# Side-chain changes in a minibinder against a Desulfobacter DUF2442 protein

The starting design is an 88-residue minibinder that lays its N-terminal loop and first helix across a DUF2442 domain-containing protein from Desulfobacter.

Target: MCANAITAKNRTSFVEPPITPCMPWRIQQLKVLPDYRLFVRFLDGVEGYVNMKQFLFSDRAGIFAKLRDLETFSRATLVYGAVTWPEELDLAPDAMYEQIKASGQWNLDG

Starting design: QPLIISPTRGYLYYEEEGEAGLKAFLKAFDKYKDEFSREDRLRAMAFMELIPEIKSEEDLEKAKKKVMSMSEEELEEAERKLRERLAQ

The predicted pose of the binder on its target:
Amino acid sequence: MCANAITAKNRTSFVEPPITPCMPWRIQQLKVLPDYRLFVRFLDGVEGYVNMKQFLFSDRAGIFAKLRDLETFSRATLVYGAVTWPEELDLAPDAMYEQIKASGQWNLDG
Amino acid sequence: QPLIISPTRGYLYYEEEGEAGLKAFLKAFDKYKDEFSREDRLRAMAFMELIPEIKSEEDLEKAKKKVMSMSEEELEEAERKLRERLAQ
């Protein structure tokens, strides 16, 4: 179920409502931690950790291998509520949400 | 299974910026499309075509289920429609 939308009816030219996210897995807060880890908190208050070291140094890292460089890893930001690195490299926020909701963490492995 | 460029990210782009957001997402998706099988790519494209109709978590799950049931011909047509729409 989406968050409830509030409609204002008394405006004269147009309505510019705030963005009302429909999905709980939009990330509100991101913090880059040592050792290829992230802390995330979602809009609904679910929070936890993403552990990427095992995945990044595995044979399956693929295009994520550039994140082995800690300077590059530390450039993680939020774009439209999802974790994103330069060149539009990102993590699926819905998969992240389900793992963190279930166990407090998402351990990516190779 | 793919960690990047999930079609649900396309929904977030659309929620923020509408069609312009989805167009930007398609550009990013195309950069990395070779990281996916042909089938996964076509289903992602078909999902993106449905994004403007998604108004709830229930709609999202229905869209995911729908694209899993589509034939290859339906998926290819959905990709063509999406690309024509967003090229405009």

The binder's loop meets a hydrophobic patch that includes target Phe55, Ile63 and Phe64. Helix 1 runs past target Trp25, Arg26, Tyr80 and Asp90, while helices 2 and 4 add flanking contacts.

All structures and effects on binding are computed from a model of the interface, not measured. Each trial mutates the reference, the best design so far, which is initially the starting design. Mutated positions are always the binder's.

## 1. Thr8→Lys

Thr8, in helix 1, rests against target Trp25 and hydrogen-bonds to target Asp94. The predicted effect of Thr8→Lys is weaker binding. Lysine forms a salt bridge with Asp94 but leaves Trp25, and binder Lys64 loses its own bridge to Asp94. The new ion pair may simply replace an existing one at the cost of packing.

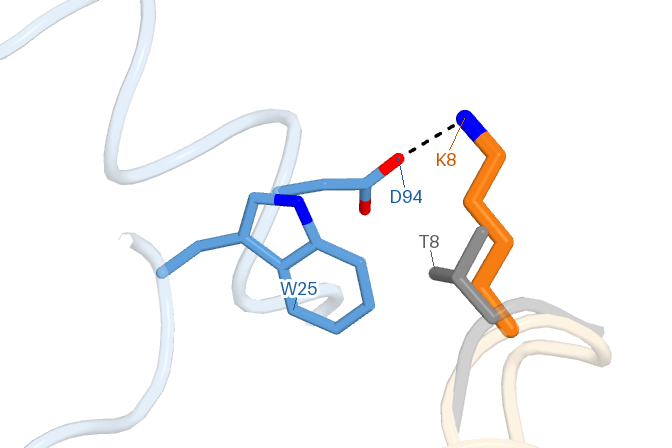
Thr8→Lys beside target Trp25 and Asp94, with the old side chain gray, the new one orange and target residues blue. The close-ups each come from a single predicted structure, whose polar contacts are dashed; only those that persist from model to model count as bonds in the text.

## 2. Leu3→Phe

Leu3, in the N-terminal loop, nestles among target Phe55, Phe64, Leu91, Trp106 and Leu108. With Leu3→Phe, predicted binding holds about steady. The ring only grazes the target, but binder Pro2 takes up contact with Phe55 and Leu108, which may compensate.

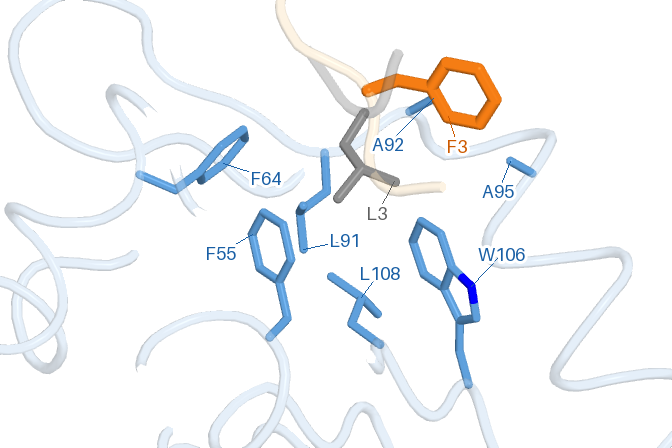
Leu3→Phe with target Phe55, Phe64, Leu91, Trp106 and Leu108.

## 3. Tyr11→Leu/Leu12→Ala

In helix 1, Tyr11 touches target Met23 and Leu12 touches target Trp25. The double variant is expected to associate about as readily as the reference. Leu11 keeps the Met23 contact, whereas Ala12 loses Trp25 and merely brushes target Arg26 and Tyr80. Neither original side chain appears essential.

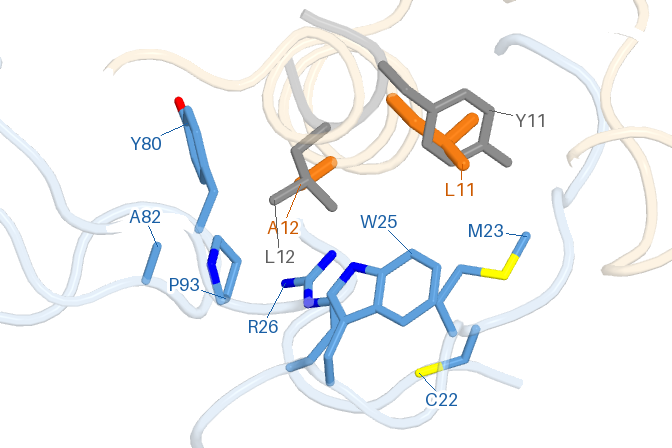
Tyr11→Leu/Leu12→Ala with target Met23, Trp25, Arg26 and Tyr80.

## 4. Leu12→Tyr/Glu16→Lys

Leu12 lies against target Trp25, while Glu16, a helical turn away, contacts target Tyr80 and forms a salt bridge with target Arg26. Applied to the reference, this pair is predicted to disfavor binding strongly. No reliable bound arrangement emerges. Crowding by tyrosine and repulsion between lysine and Arg26 are both plausible, but their effects cannot be separated.

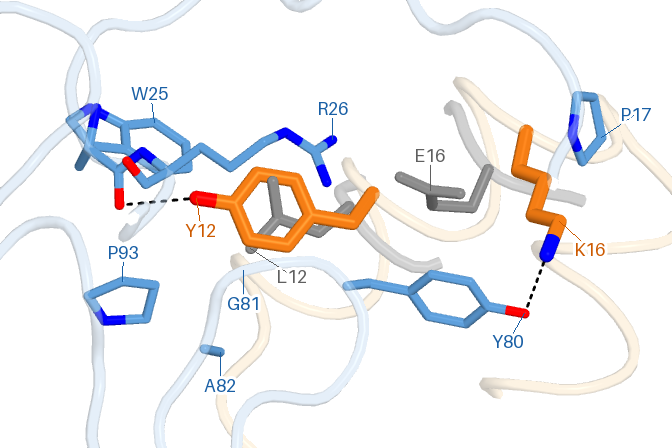
Leu12→Tyr/Glu16→Lys with target Trp25, Arg26 and Tyr80.

## 5. Leu3→Tyr

Leu3 occupies the hydrophobic patch around target Phe55 and Trp106. Leu3→Tyr is predicted to make binding neither stronger nor weaker. Tyrosine retains target Phe55, Phe64, Trp106 and Leu108 but loses Leu91. As with phenylalanine, an aromatic ring seems tolerated without offering an advantage.

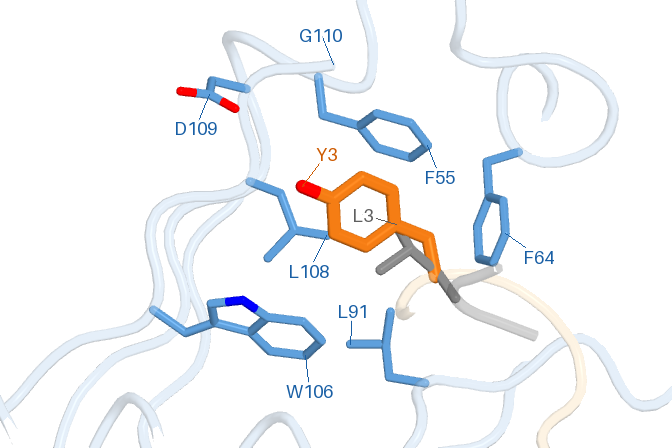
Leu3→Tyr with target Phe55, Phe64, Leu91, Trp106 and Leu108.

## 6. Glu16→Arg

Glu16 pairs with target Arg26 and leans on target Tyr80. With Glu16→Arg, modelled binding deteriorates. Arginine keeps Tyr80 but loses Arg26, and binder Leu3 gives up much of its packing. Both this and the earlier lysine-containing variant suggest that a positive charge is poorly placed opposite Arg26.

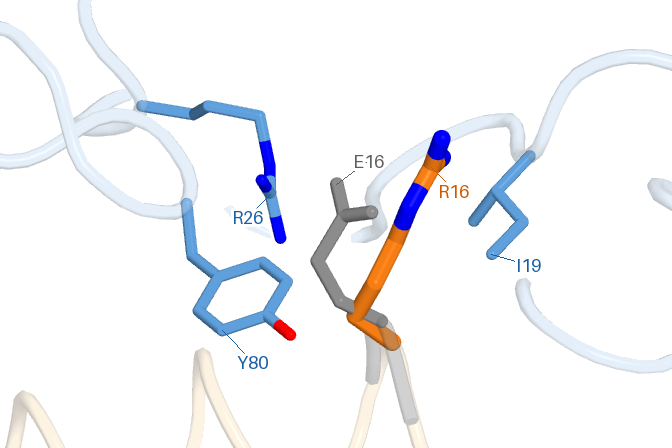
Glu16→Arg with target Ile19, Arg26 and Tyr80.

## 7. Ile4→Asp

Ile4, in the loop, covers target Ile63 and Phe64. The aspartate variant is expected to associate less readily than the reference. Asp4 makes no lasting contact, and the backbone hydrogen bond from binder Ile5 to target Asp90 disappears. A carboxylate probably cannot settle on this nonpolar surface, loosening the loop.

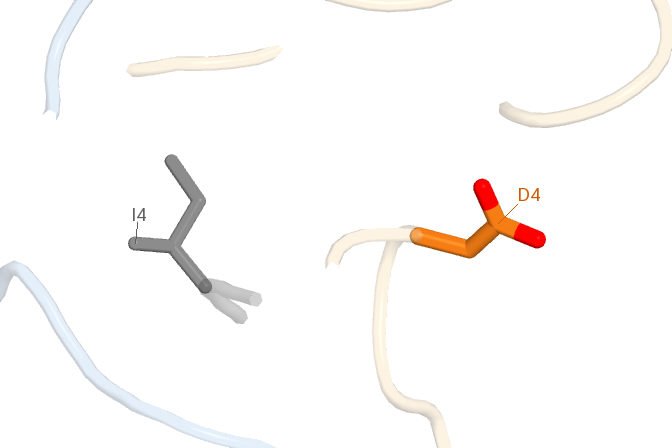
Ile4→Asp, with the old binder laid onto the new pose and no target residue close enough to be drawn.

## 8. Leu3→Gly/Arg9→Glu

Leu3 fills the hydrophobic patch. Arg9, in helix 1, contacts target Ala82 and Pro93 and forms a salt bridge with target Asp90. Together, these mutations are predicted to disfavor binding, and the placement of the binder becomes uncertain. Glycine removes a packing side chain and glutamate would put like charges together, so either or both could be responsible.

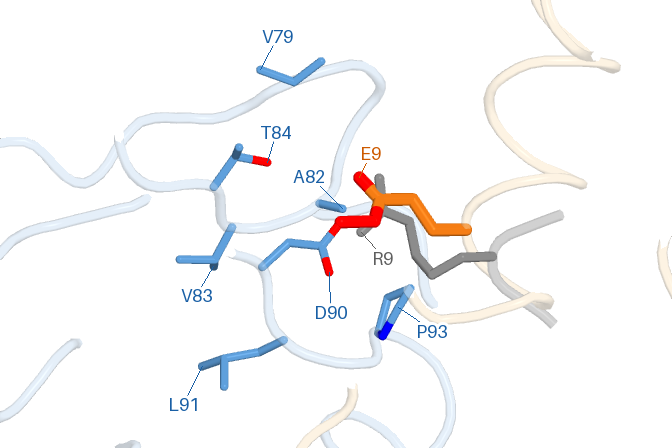
Arg9→Glu with target Val79, Ala82, Thr84, Asp90 and Pro93.

## 9. Ile4→Phe

Ile4 sits against target Ile63 and Phe64. The predicted effect of Ile4→Phe is stronger binding, and this variant becomes the reference. Phenylalanine keeps both contacts and also reaches target Leu89. Taken with the aspartate result, this suggests that the site rewards broader hydrophobic coverage.

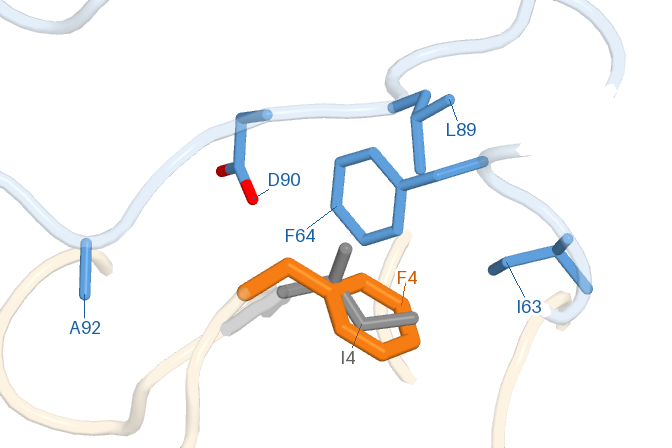
Ile4→Phe with target Ile63, Phe64 and Leu89.

## 10. Tyr13→Ile

Tyr13, in helix 1, lies against target Tyr80. With Tyr13→Ile, computed binding deteriorates. Isoleucine still touches Tyr80, and binder Leu12 gains a backbone hydrogen bond to target Arg26, so the contacts alone do not explain the decline. An aromatic ring may suit Tyr80 better than an aliphatic group does.

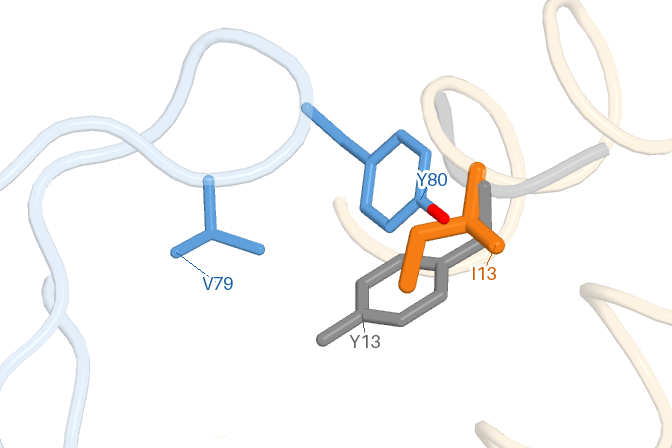
Tyr13→Ile with target Val79 and Tyr80.

## 11. Tyr32→Val

Tyr32, in helix 2, touches target Ile63 and Glu87 and hydrogen-bonds to the Glu87 backbone. The valine variant is expected to associate less readily than the reference. Val32 scarcely reaches the target. Helix 1 gains some packing, but binder Arg9 loses the hydrogen bonds it makes in the reference to target Thr84 and the Val79 backbone. Tyrosine's length and hydroxyl probably help hold the binder in position.

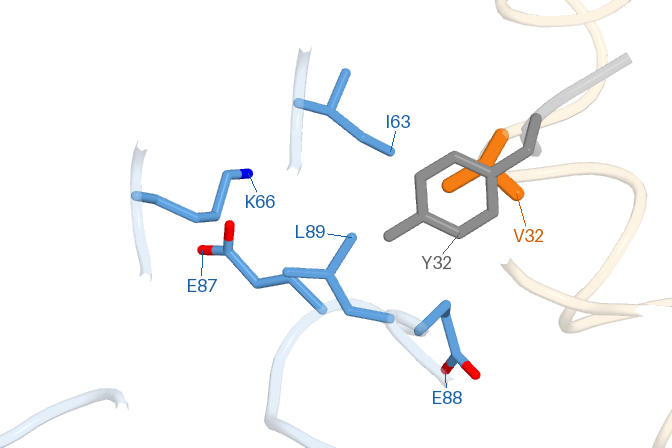
Tyr32→Val with target Ile63, Glu87 and Glu88.

## 12. Glu15→Phe

In the reference, Glu15 of helix 1 touches target Pro21, hydrogen-bonds to the Cys22 backbone and forms a salt bridge with Arg26. Glu15→Phe is predicted to disfavor binding strongly. The ring contacts only target Thr20, and binder Glu16 loses its packing against Arg26. A nonpolar group presumably cannot replace the carboxylate's polar links to this loop.

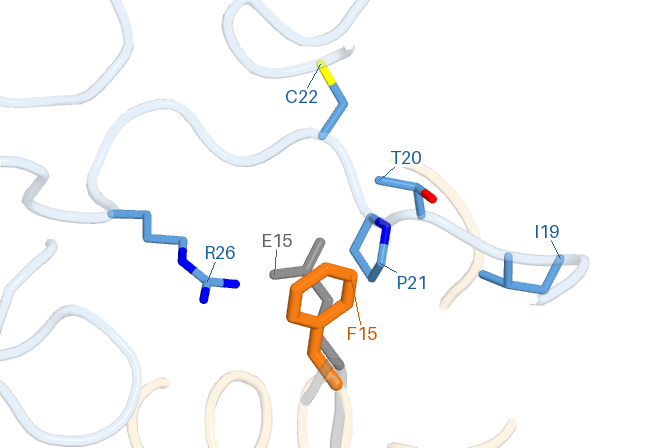
Glu15→Phe with target Thr20, Pro21, Cys22 and Arg26.

## 13. Arg9→Lys/Glu16→Asp

Arg9 pairs with target Asp90 and hydrogen-bonds to target Thr84 and the Val79 backbone, while Glu16 pairs with target Arg26. The expected effect of these mutations is much weaker binding, with no dependable model of the complex. Both preserve charge, so geometry probably matters: lysine lacks arginine's branched hydrogen-bonding group, and aspartate is shorter than glutamate. Neither change is isolated here.

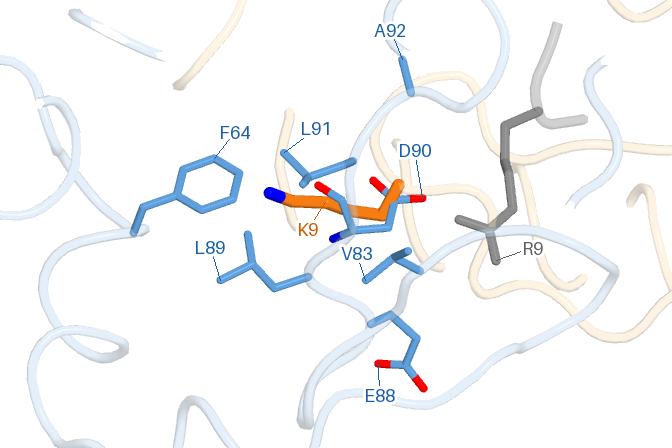
Arg9→Lys, with the variant laid onto the earlier design's pose near target Glu88, Leu89 and Asp90.

## 14. Pro2→Arg/Leu12→Gln

Pro2, in the loop, skims target Ala92, and Leu12 rests on target Trp25. With this pair, predicted binding improves, and both mutations enter the reference. Arg2 remains peripheral. Gln12 keeps Trp25, adds contact with target Tyr80 and hydrogen-bonds to its backbone. The amide offers the more visible explanation, although the gain cannot be assigned to either mutation alone.

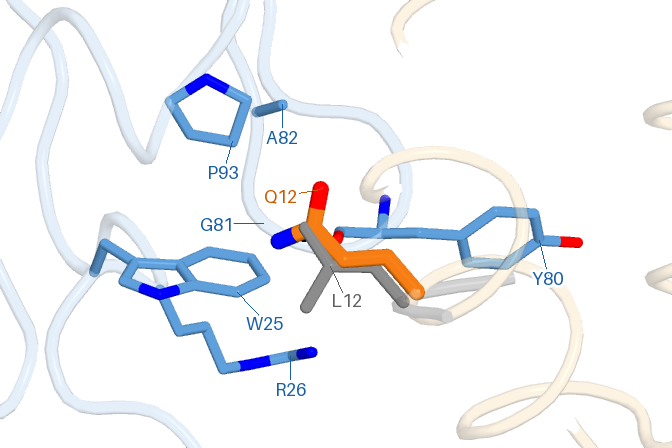
Leu12→Gln with target Trp25, Tyr80 and Gly81.

## 15. Tyr13→Leu

Tyr13 contacts target Tyr80, now alongside binder Gln12. The leucine variant is expected to associate far less readily than the reference. Leu13 still meets Tyr80, but Gln12 loses its hydrogen bond to that residue's backbone, and binder Arg9 loses target Thr84 and Pro93. Since isoleucine also fares worse, the tyrosine may help seat helix 1 in a way that aliphatic residues do not.

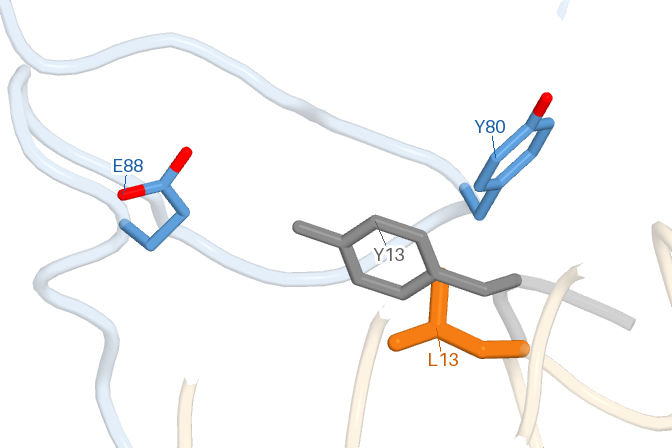
Tyr13→Leu with target Tyr80 and Glu88.

## 16. Thr8→Leu

Thr8 touches target Trp25 and hydrogen-bonds to target Asp94. Applied to the reference, Thr8→Leu is predicted to disfavor binding. Leucine touches both residues but cannot supply the hydrogen bond. As with lysine, binder Leu3 also loses target Phe64. The site seems to prefer a compact side chain that both packs and donates a hydrogen bond.

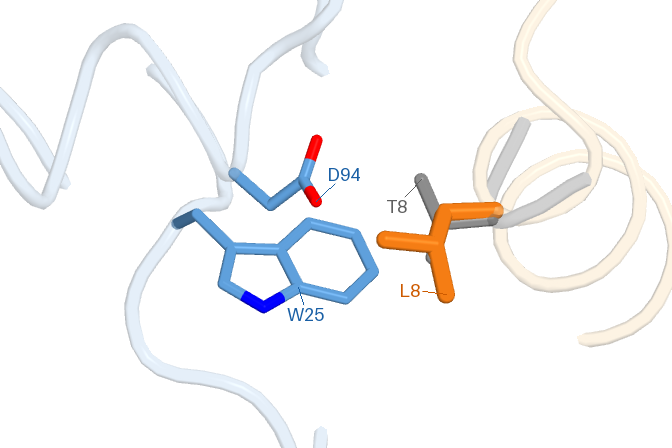
Thr8→Leu with target Trp25 and Asp94.

## 17. Glu17→Lys

Glu17, in helix 1, contacts and hydrogen-bonds to target Tyr80. The computed effect of Glu17→Lys is stronger binding, and the mutation is retained. Lysine stays against Tyr80 without the hydrogen bond, while binder Gln12 gains one to the backbone of target Gly81. The benefit may be indirect, through a better seating of helix 1.

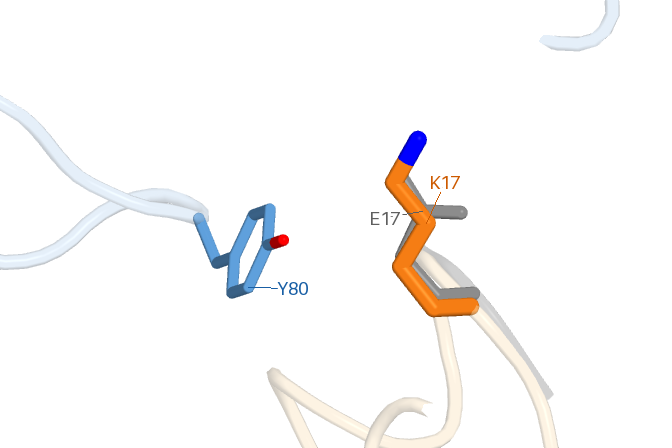
Glu17→Lys with target Tyr80.

## The resulting design

The best design carries Pro2→Arg/Ile4→Phe/Leu12→Gln/Glu17→Lys. It is predicted to bind far better than the starting design, and its interface is modelled with confidence.

Final design: QRLFISPTRGYQYYEEKGEAGLKAFLKAFDKYKDEFSREDRLRAMAFMELIPEIKSEEDLEKAKKKVMSMSEEELEEAERKLRERLAQ

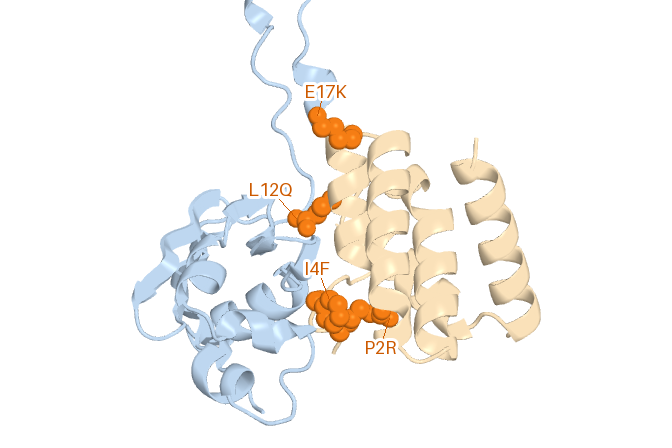
The whole final complex, with the target pale blue, the binder pale orange and side chains that differ from the start shown as orange spheres.

## What the target wants from a binder

The predictions favor a hydrophobic N-terminal loop. Phenylalanine at binder position 4 covers target Ile63, Phe64 and Leu89, while leucine suffices at position 3 and aromatic rings there add nothing.

Along helix 1, they favor closely matched polar groups: Thr8 for target Asp94, Arg9 for target Asp90 and Thr84, and Glu15 and Glu16 for target Arg26. Around target Tyr80, the preferred set is Tyr13, Lys17 and Gln12, the last tested only together with Arg2. In helix 2, Tyr32 supplies the reach to target Ile63 and the Glu87 backbone.

The predictions argue against an acidic residue at position 4, lysine or leucine at 8, aliphatic replacements at 13, a nonpolar ring at 15, a positive charge at 16 and a short side chain at 32. Even charge-preserving substitutions, made together at 9 and 16, are poorly tolerated.